# A minibinder for YpiB, substitution by substitution

A tryptophan stood out on one helix of the target, the UPF0302 protein YpiB from Sporolactobacillus. Its broad indole ring offered a nonpolar platform to a 65-residue minibinder, in a site that mixed aromatic and charged side chains.

Target sequence: MEQIVSNVEKKAFLKWLLERRELKNRETIWLLNYLMSNEKLLGLIHFVDSITGCNRAMTISEKKNGPEDFEYAKATVRTSDPEKAFHDLRLNQDEAVYVKVDLSSARYYPEYFSVLEENPNMDETVHKKYGRAAEDAAGAAERAYTEKKLYEEINDALDRGDAERFYQLTERLRALRS

Starting binder: SRELMEQLFETYQRVKRGEITPQEGGRILSSLALENLGVPLHLKPESLEEVRMMIHILIDNWADQ

That residue, target Trp30, met Leu43 in the binder's loop and Met53 and Met54 in its third helix. The same helix reached target Arg90, Tyr151 and Arg177, while binder helix 1 lay along target Leu158, Phe166 and Tyr167. Each round was compared with the baseline, the best design up to that point. All structures and binding effects here were computed and would need confirmation by experiment.

## Round 1

The predicted change in binding for F9Y, L43P and D60V was a decrease. Binder Pro43 lost the leucine's contacts with target Trp30 and Asn33, and Val60 could not keep the salt bridges to target Arg90 and Arg177. In helix 1, Tyr9 gained hydrogen bonds to the target backbone but left target Leu158. The whole binder shifted, obscuring each substitution's share.

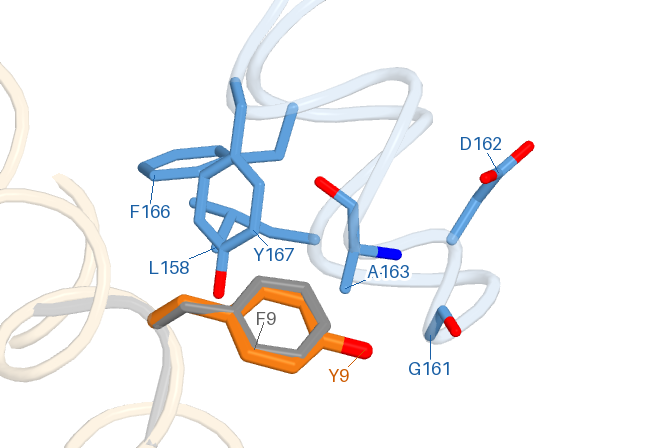
F9Y near target Leu158 and Phe166, with the old binder laid onto the new pose, the old side chain gray, the new orange and the target blue. Only one of the repeated predictions is pictured each time, with dashes for its possible hydrogen bonds; the text goes by what most predictions agree on, which may be fewer bonds.

## Round 2

With Q13K, K16I and I59V in place, modelled binding stayed about level. Helix 1 gave up hydrogen bonds to the backbone of target Leu158 and Asp159, suggesting that these were dispensable. In helix 3, the shorter Val59 lost target Phe166, while binder Ile55 settled against target Leu158, perhaps compensating. The baseline was retained.

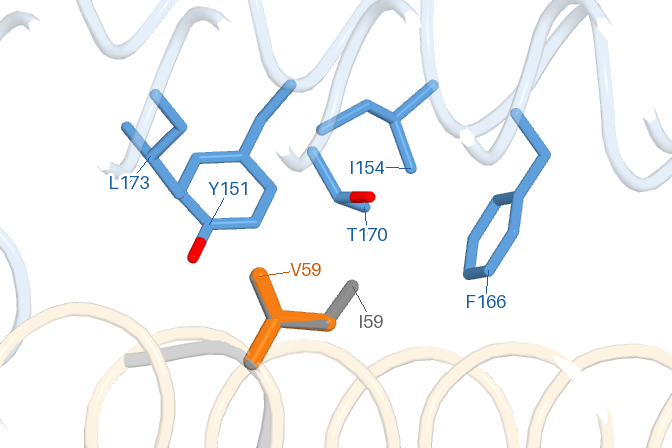
I59V among target Tyr151, Phe166 and Thr170.

## Round 3

Against the baseline, the variant with M5S, E46Q, H56Q and D60Y lost heavily on predicted affinity. It could not be placed reliably on the target, so its contacts were unknown. Binder Met5 had rested against target Phe166, Glu46 had paired with target Arg26, and binder His56 and Asp60 had both engaged target Arg90 and Tyr151. Disturbing all these regions together may have left too little anchorage.

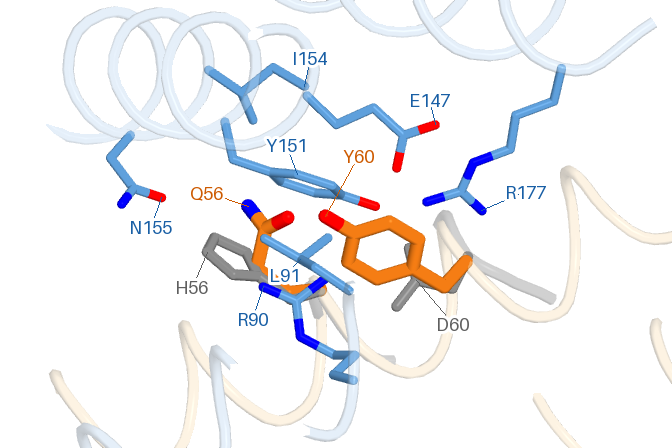
D60Y and H56Q laid onto the earlier pose, near target Arg90, Tyr151 and Arg177.

## Round 4

Relative to the baseline, K16N, K44Q, H56V and W62N sharply lowered computed affinity. Binder Val56 still touched target Tyr151, but its side chain could not replace the histidine's hydrogen bonds. Binder Asn62 surrendered the tryptophan's broad contact with target Thr170, Glu171 and Arg174. Both lysine replacements also lost backbone hydrogen bonds, though the helix 3 losses seemed the likelier cause.

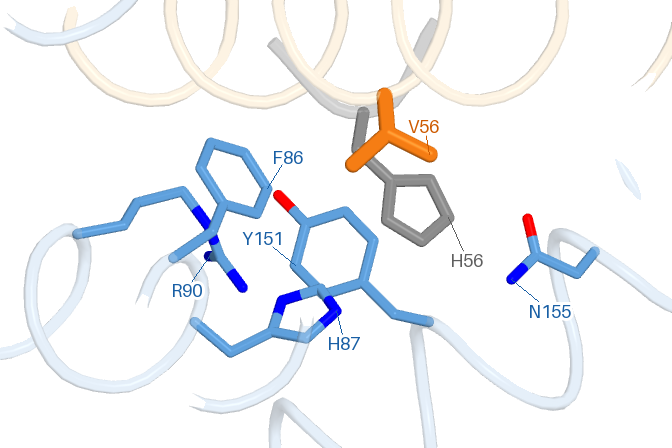
H56V beside target Phe86, Arg90, Tyr151 and Asn155.

## Round 5

In the variant with E6Y, E50T and I57L, the predicted association was about as strong as in the baseline, which was kept. Binder Thr50 traded a salt bridge with target Arg26 for contact with target Glu27 and Trp30. Binder Leu57 nestled among target Trp30, Tyr34 and Phe86, a suitable setting for an aliphatic group, and Tyr6 stayed against target Tyr167.

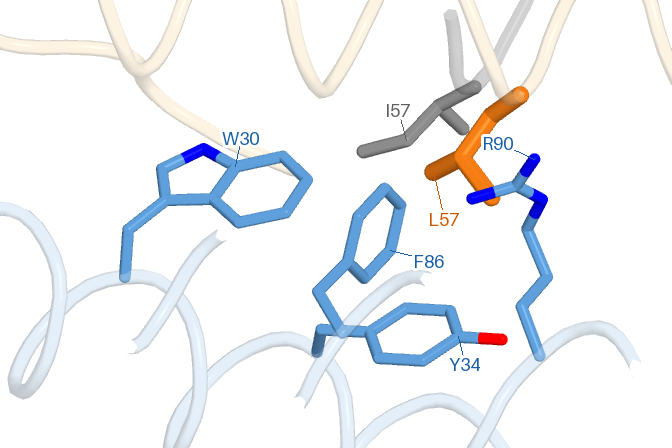
I57L among target Trp30, Tyr34 and Phe86.

## Round 6

For Y12L, E46L, E49D and I55T, the computed change in binding was a large decrease. Binder Leu12 kept target Leu158 but lacked the hydroxyl to bond with target Asp159. Binder Leu46 lost the salt bridge to target Arg26, and Asp49 withdrew from target Glu83. Position 55 hardly reached the target before or after; a polar threonine there might have unsettled the binder's own core.

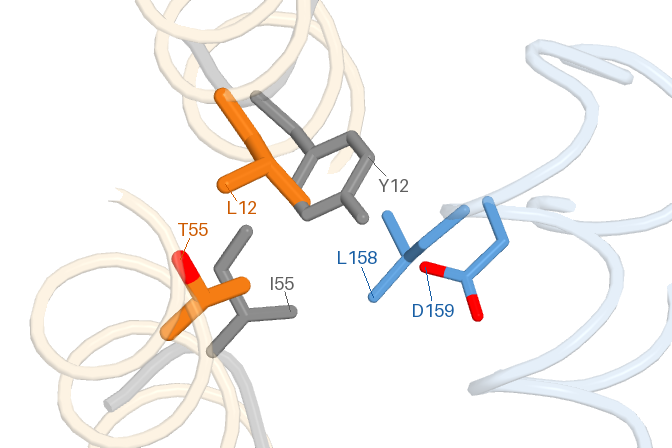
Y12L and I55T near target Leu158 and Asp159.

## Round 7

With Y12R, L43D, E50M and R52H in place, expected binding fell. The salt bridge to target Asp159 passed from binder position 52 to Arg12, while His52 hydrogen-bonded to target Asn155. Binder Asp43 and Met50 found no lasting partners. As in round 1, removing Leu43 coincided with a shifted pose, hinting that it helped seat the loop.

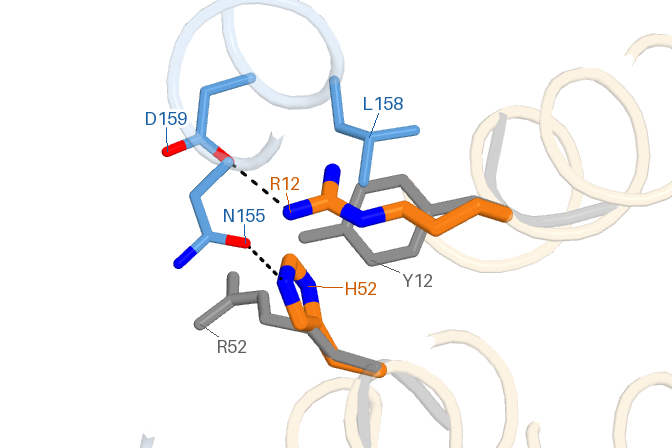
R52H and Y12R near target Asn155, Leu158 and Asp159, with the old binder laid onto the new pose.

## Round 8

The variant with K16R, I59A and D60S roughly tied the baseline on predicted affinity and was not adopted. Binder Arg16 preserved the lysine's contacts with target Asp159. Binder Ser60 lost the salt bridges but still hydrogen-bonded to target Arg177, so the charge appeared negotiable. Ala59 relinquished its packing, possibly offset by binder Ile55 meeting target Leu158 and Phe166.

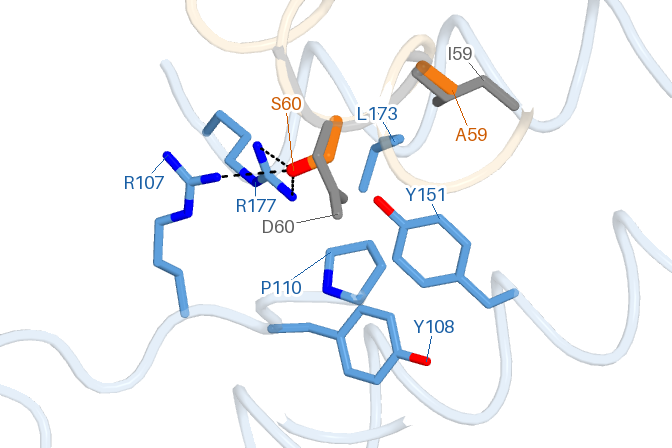
D60S and I59A near target Tyr151, Leu173 and Arg177, with the old binder laid onto the new pose.

## Round 9

E6Q, E49R and A63F kept modelled affinity near the baseline, which stood. Binder Arg49 turned a like-charge encounter into salt bridges with target Glu27 and Glu83, and Phe63 spread across target Leu173, Arg174 and Arg177. Gln6 remained on target Tyr167. Binder Ile59 and Asp60 lost some contacts, however, which may have cancelled the gains.

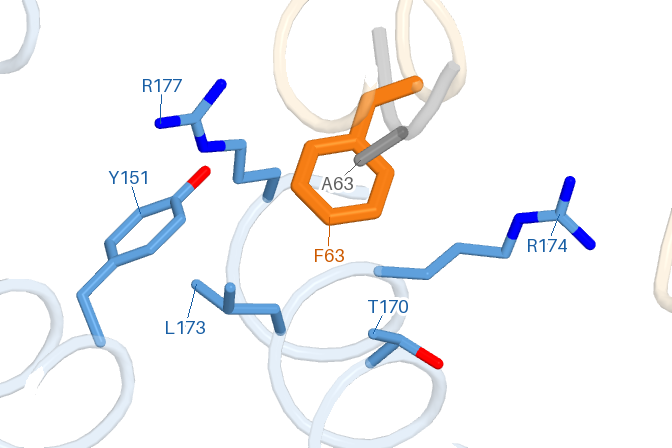
A63F beside target Leu173, Arg174 and Arg177.

## Round 10

With R2M, E6I, P40E and E46L, the predicted association was stronger, and this variant became the baseline. Binder Met2 exchanged a salt bridge with target Glu164 for contact with target Glu171. Met2 and Ile6 both lay against target Tyr167, whose ring plausibly suited nonpolar neighbors. In the loop, Glu40 only grazed target Ser37, and Leu46 touched target Arg26 without the former charge pairing. No substitution could be credited alone.

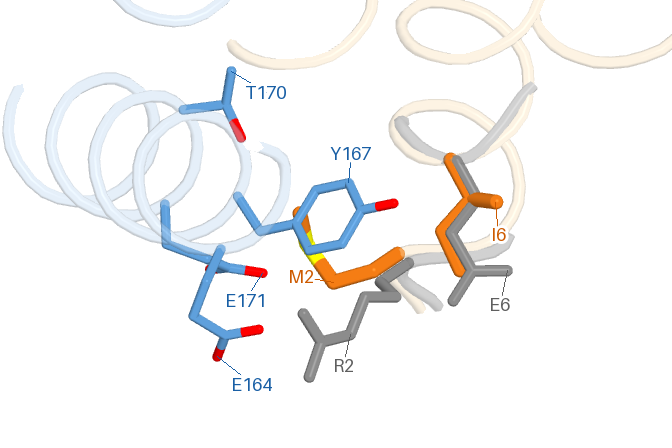
R2M and E6I near target Glu164, Tyr167 and Glu171.

## Round 11

The computed change in binding for K16R, L46I and R52Q was negligible, leaving the baseline in place. Binder Gln52 replaced a salt bridge to target Asp159 with a hydrogen bond to target Asn155, apparently a fair exchange. Binder Arg16 still touched Asp159 without bonding to its backbone, and Ile46 took over the leucine's contact with target Arg26.

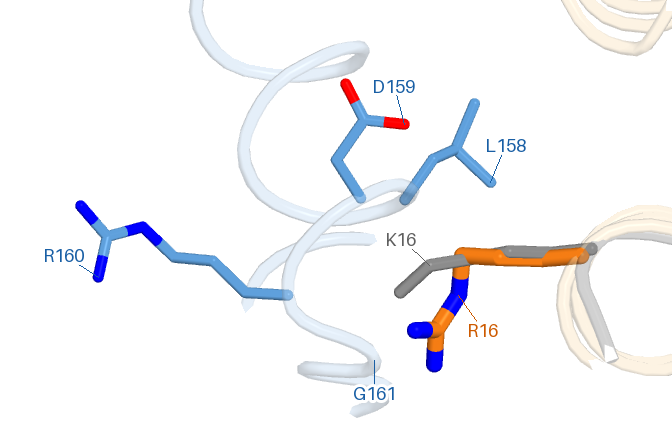
K16R beside target Asp159 and Arg160.

## Round 12

With I6Y, F9M, L46W and D64Y in place, predicted binding fell. Binder Tyr6 moved from target Tyr167 to Ala163, Tyr64 lost the salt bridge to target Arg177, and Trp46 stayed on target Arg26. Binder Met9 reached the same residues as the phenylalanine, but a flexible chain may have filled that space less well than a ring.

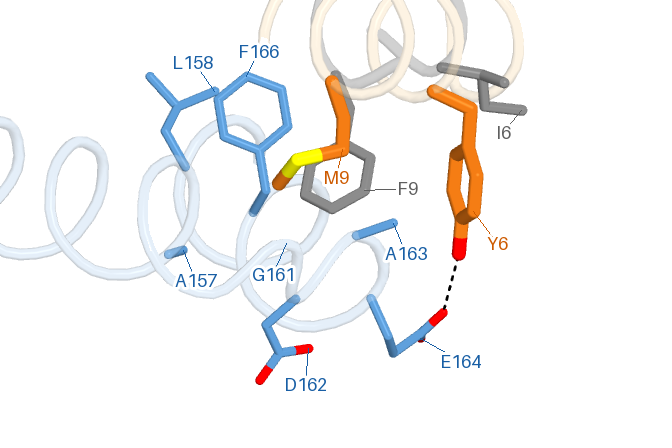
F9M and I6Y near target Leu158, Ala163 and Phe166.

## Round 13

Against the baseline, the variant with S1N, F9I and W62Y lost on computed affinity. Binder Asn1 scarcely reached the target, while Tyr62 gained hydrogen bonds to target Glu171 and Arg174 but left target Thr170. Binder Ile9 retained the phenylalanine's partners, although nearby Ile6 slipped off target Tyr167. A poorer fit at either aromatic position was plausible.

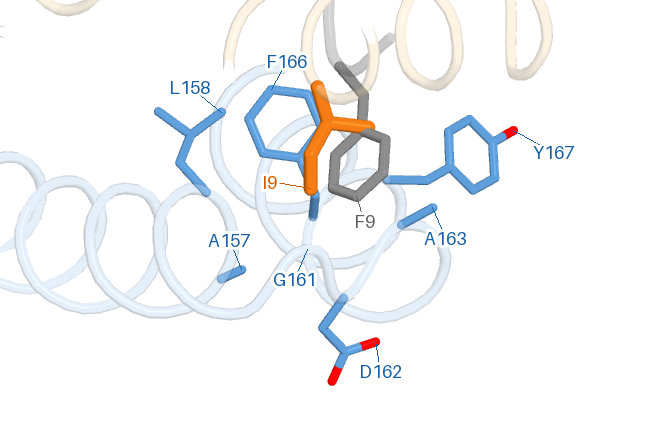
F9I among target Leu158, Gly161, Ala163 and Phe166.

## Round 14

M5Q, K16R, I59Q and D60N lowered expected affinity far below the baseline. Binder Asn60 kept hydrogen bonds but no salt bridges; since Ser60 and Arg16 had been tolerated, lost charge seemed an incomplete explanation. The glutamines put polar amides where binder Met5 and Ile59 had been, with Gln59 against target Ile154 and Phe166. Its hydrogen bond to target Thr170 may not have repaid the cost of shedding water.

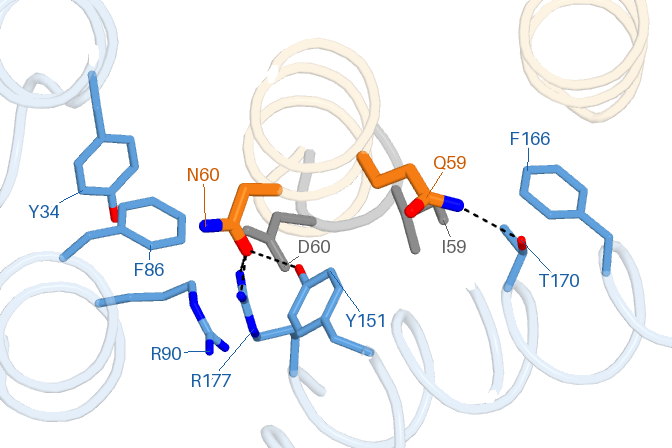
D60N and I59Q near target Arg90, Tyr151, Phe166 and Arg177.

## Round 15

In the variant with Y12R, L41V, L46V and M53I, the modelled association was weaker than in the baseline. Binder Arg12 paired with target Asp159 while binder Arg52 lost that pairing, suggesting competition for the carboxylate. Binder Ile53 kept target Trp30 and Phe86 but not Glu83. The loop valines changed little at the interface.

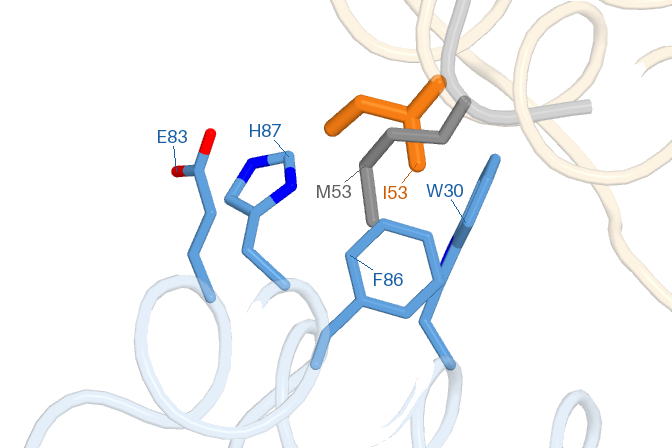
M53I among target Trp30, Glu83 and Phe86.

## Round 16

For H42V, L46E and M54Y, the predicted change in binding was a large increase, and all were carried forward. Binder His42 had merely brushed target Asn33, whereas Val42 bonded to it through the backbone and lay against target Lys15, Leu18 and Glu19. Nearby, binder Glu40 now paired with target Lys15, and Leu41 met target Met36. Binder Glu46 restored the salt bridge to target Arg26, and Tyr54 spanned target Trp30 and Asn33. The gain probably reflected a more fully seated loop, though no substitution was tested alone.

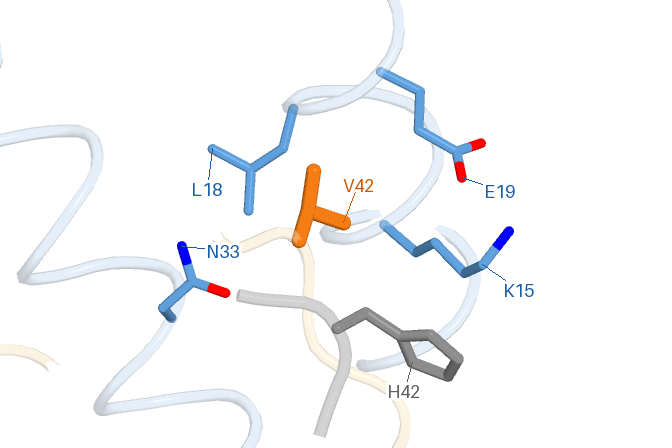
H42V beside target Lys15, Leu18, Glu19 and Asn33.

## What the predictions favored

The round 16 design was the best overall and was predicted to bind far better than the start. It carried R2M, E6I, P40E, H42V and M54Y, with position 46 returned to glutamate.

Final binder: SMELMIQLFETYQRVKRGEITPQEGGRILSSLALENLGVELVLKPESLEEVRMYIHILIDNWADQ

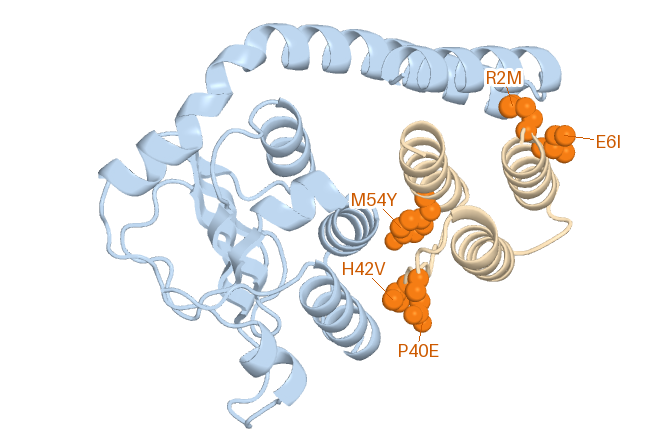
The final complex, with the target pale blue, the binder pale orange and side chains that differ from the start as orange spheres.

Because substitutions came in groups, these preferences remained inferences. On binder helix 1, the predictions favored nonpolar residues at 2, 5 and 6 along target Phe166 and Tyr167, with Phe9 and Tyr12 against target Leu158. In the loop, they favored valine at 42, leucine at 43, and acids at 40 and 46 facing target Lys15 and Arg26, although 46 also accepted aliphatic groups. On helix 3, they favored Met53 and Tyr54 on target Trp30, His56 against target Tyr151, aspartate or possibly serine at 60 near target Arg177, and Trp62 across target Thr170 and Arg174.

Binder positions 13 and 16 tolerated change, and 59 accepted smaller nonpolar residues. The predictions argued against polar groups at 5 or 59, and against replacing binder Phe9, Tyr12, Leu43, His56 or Trp62.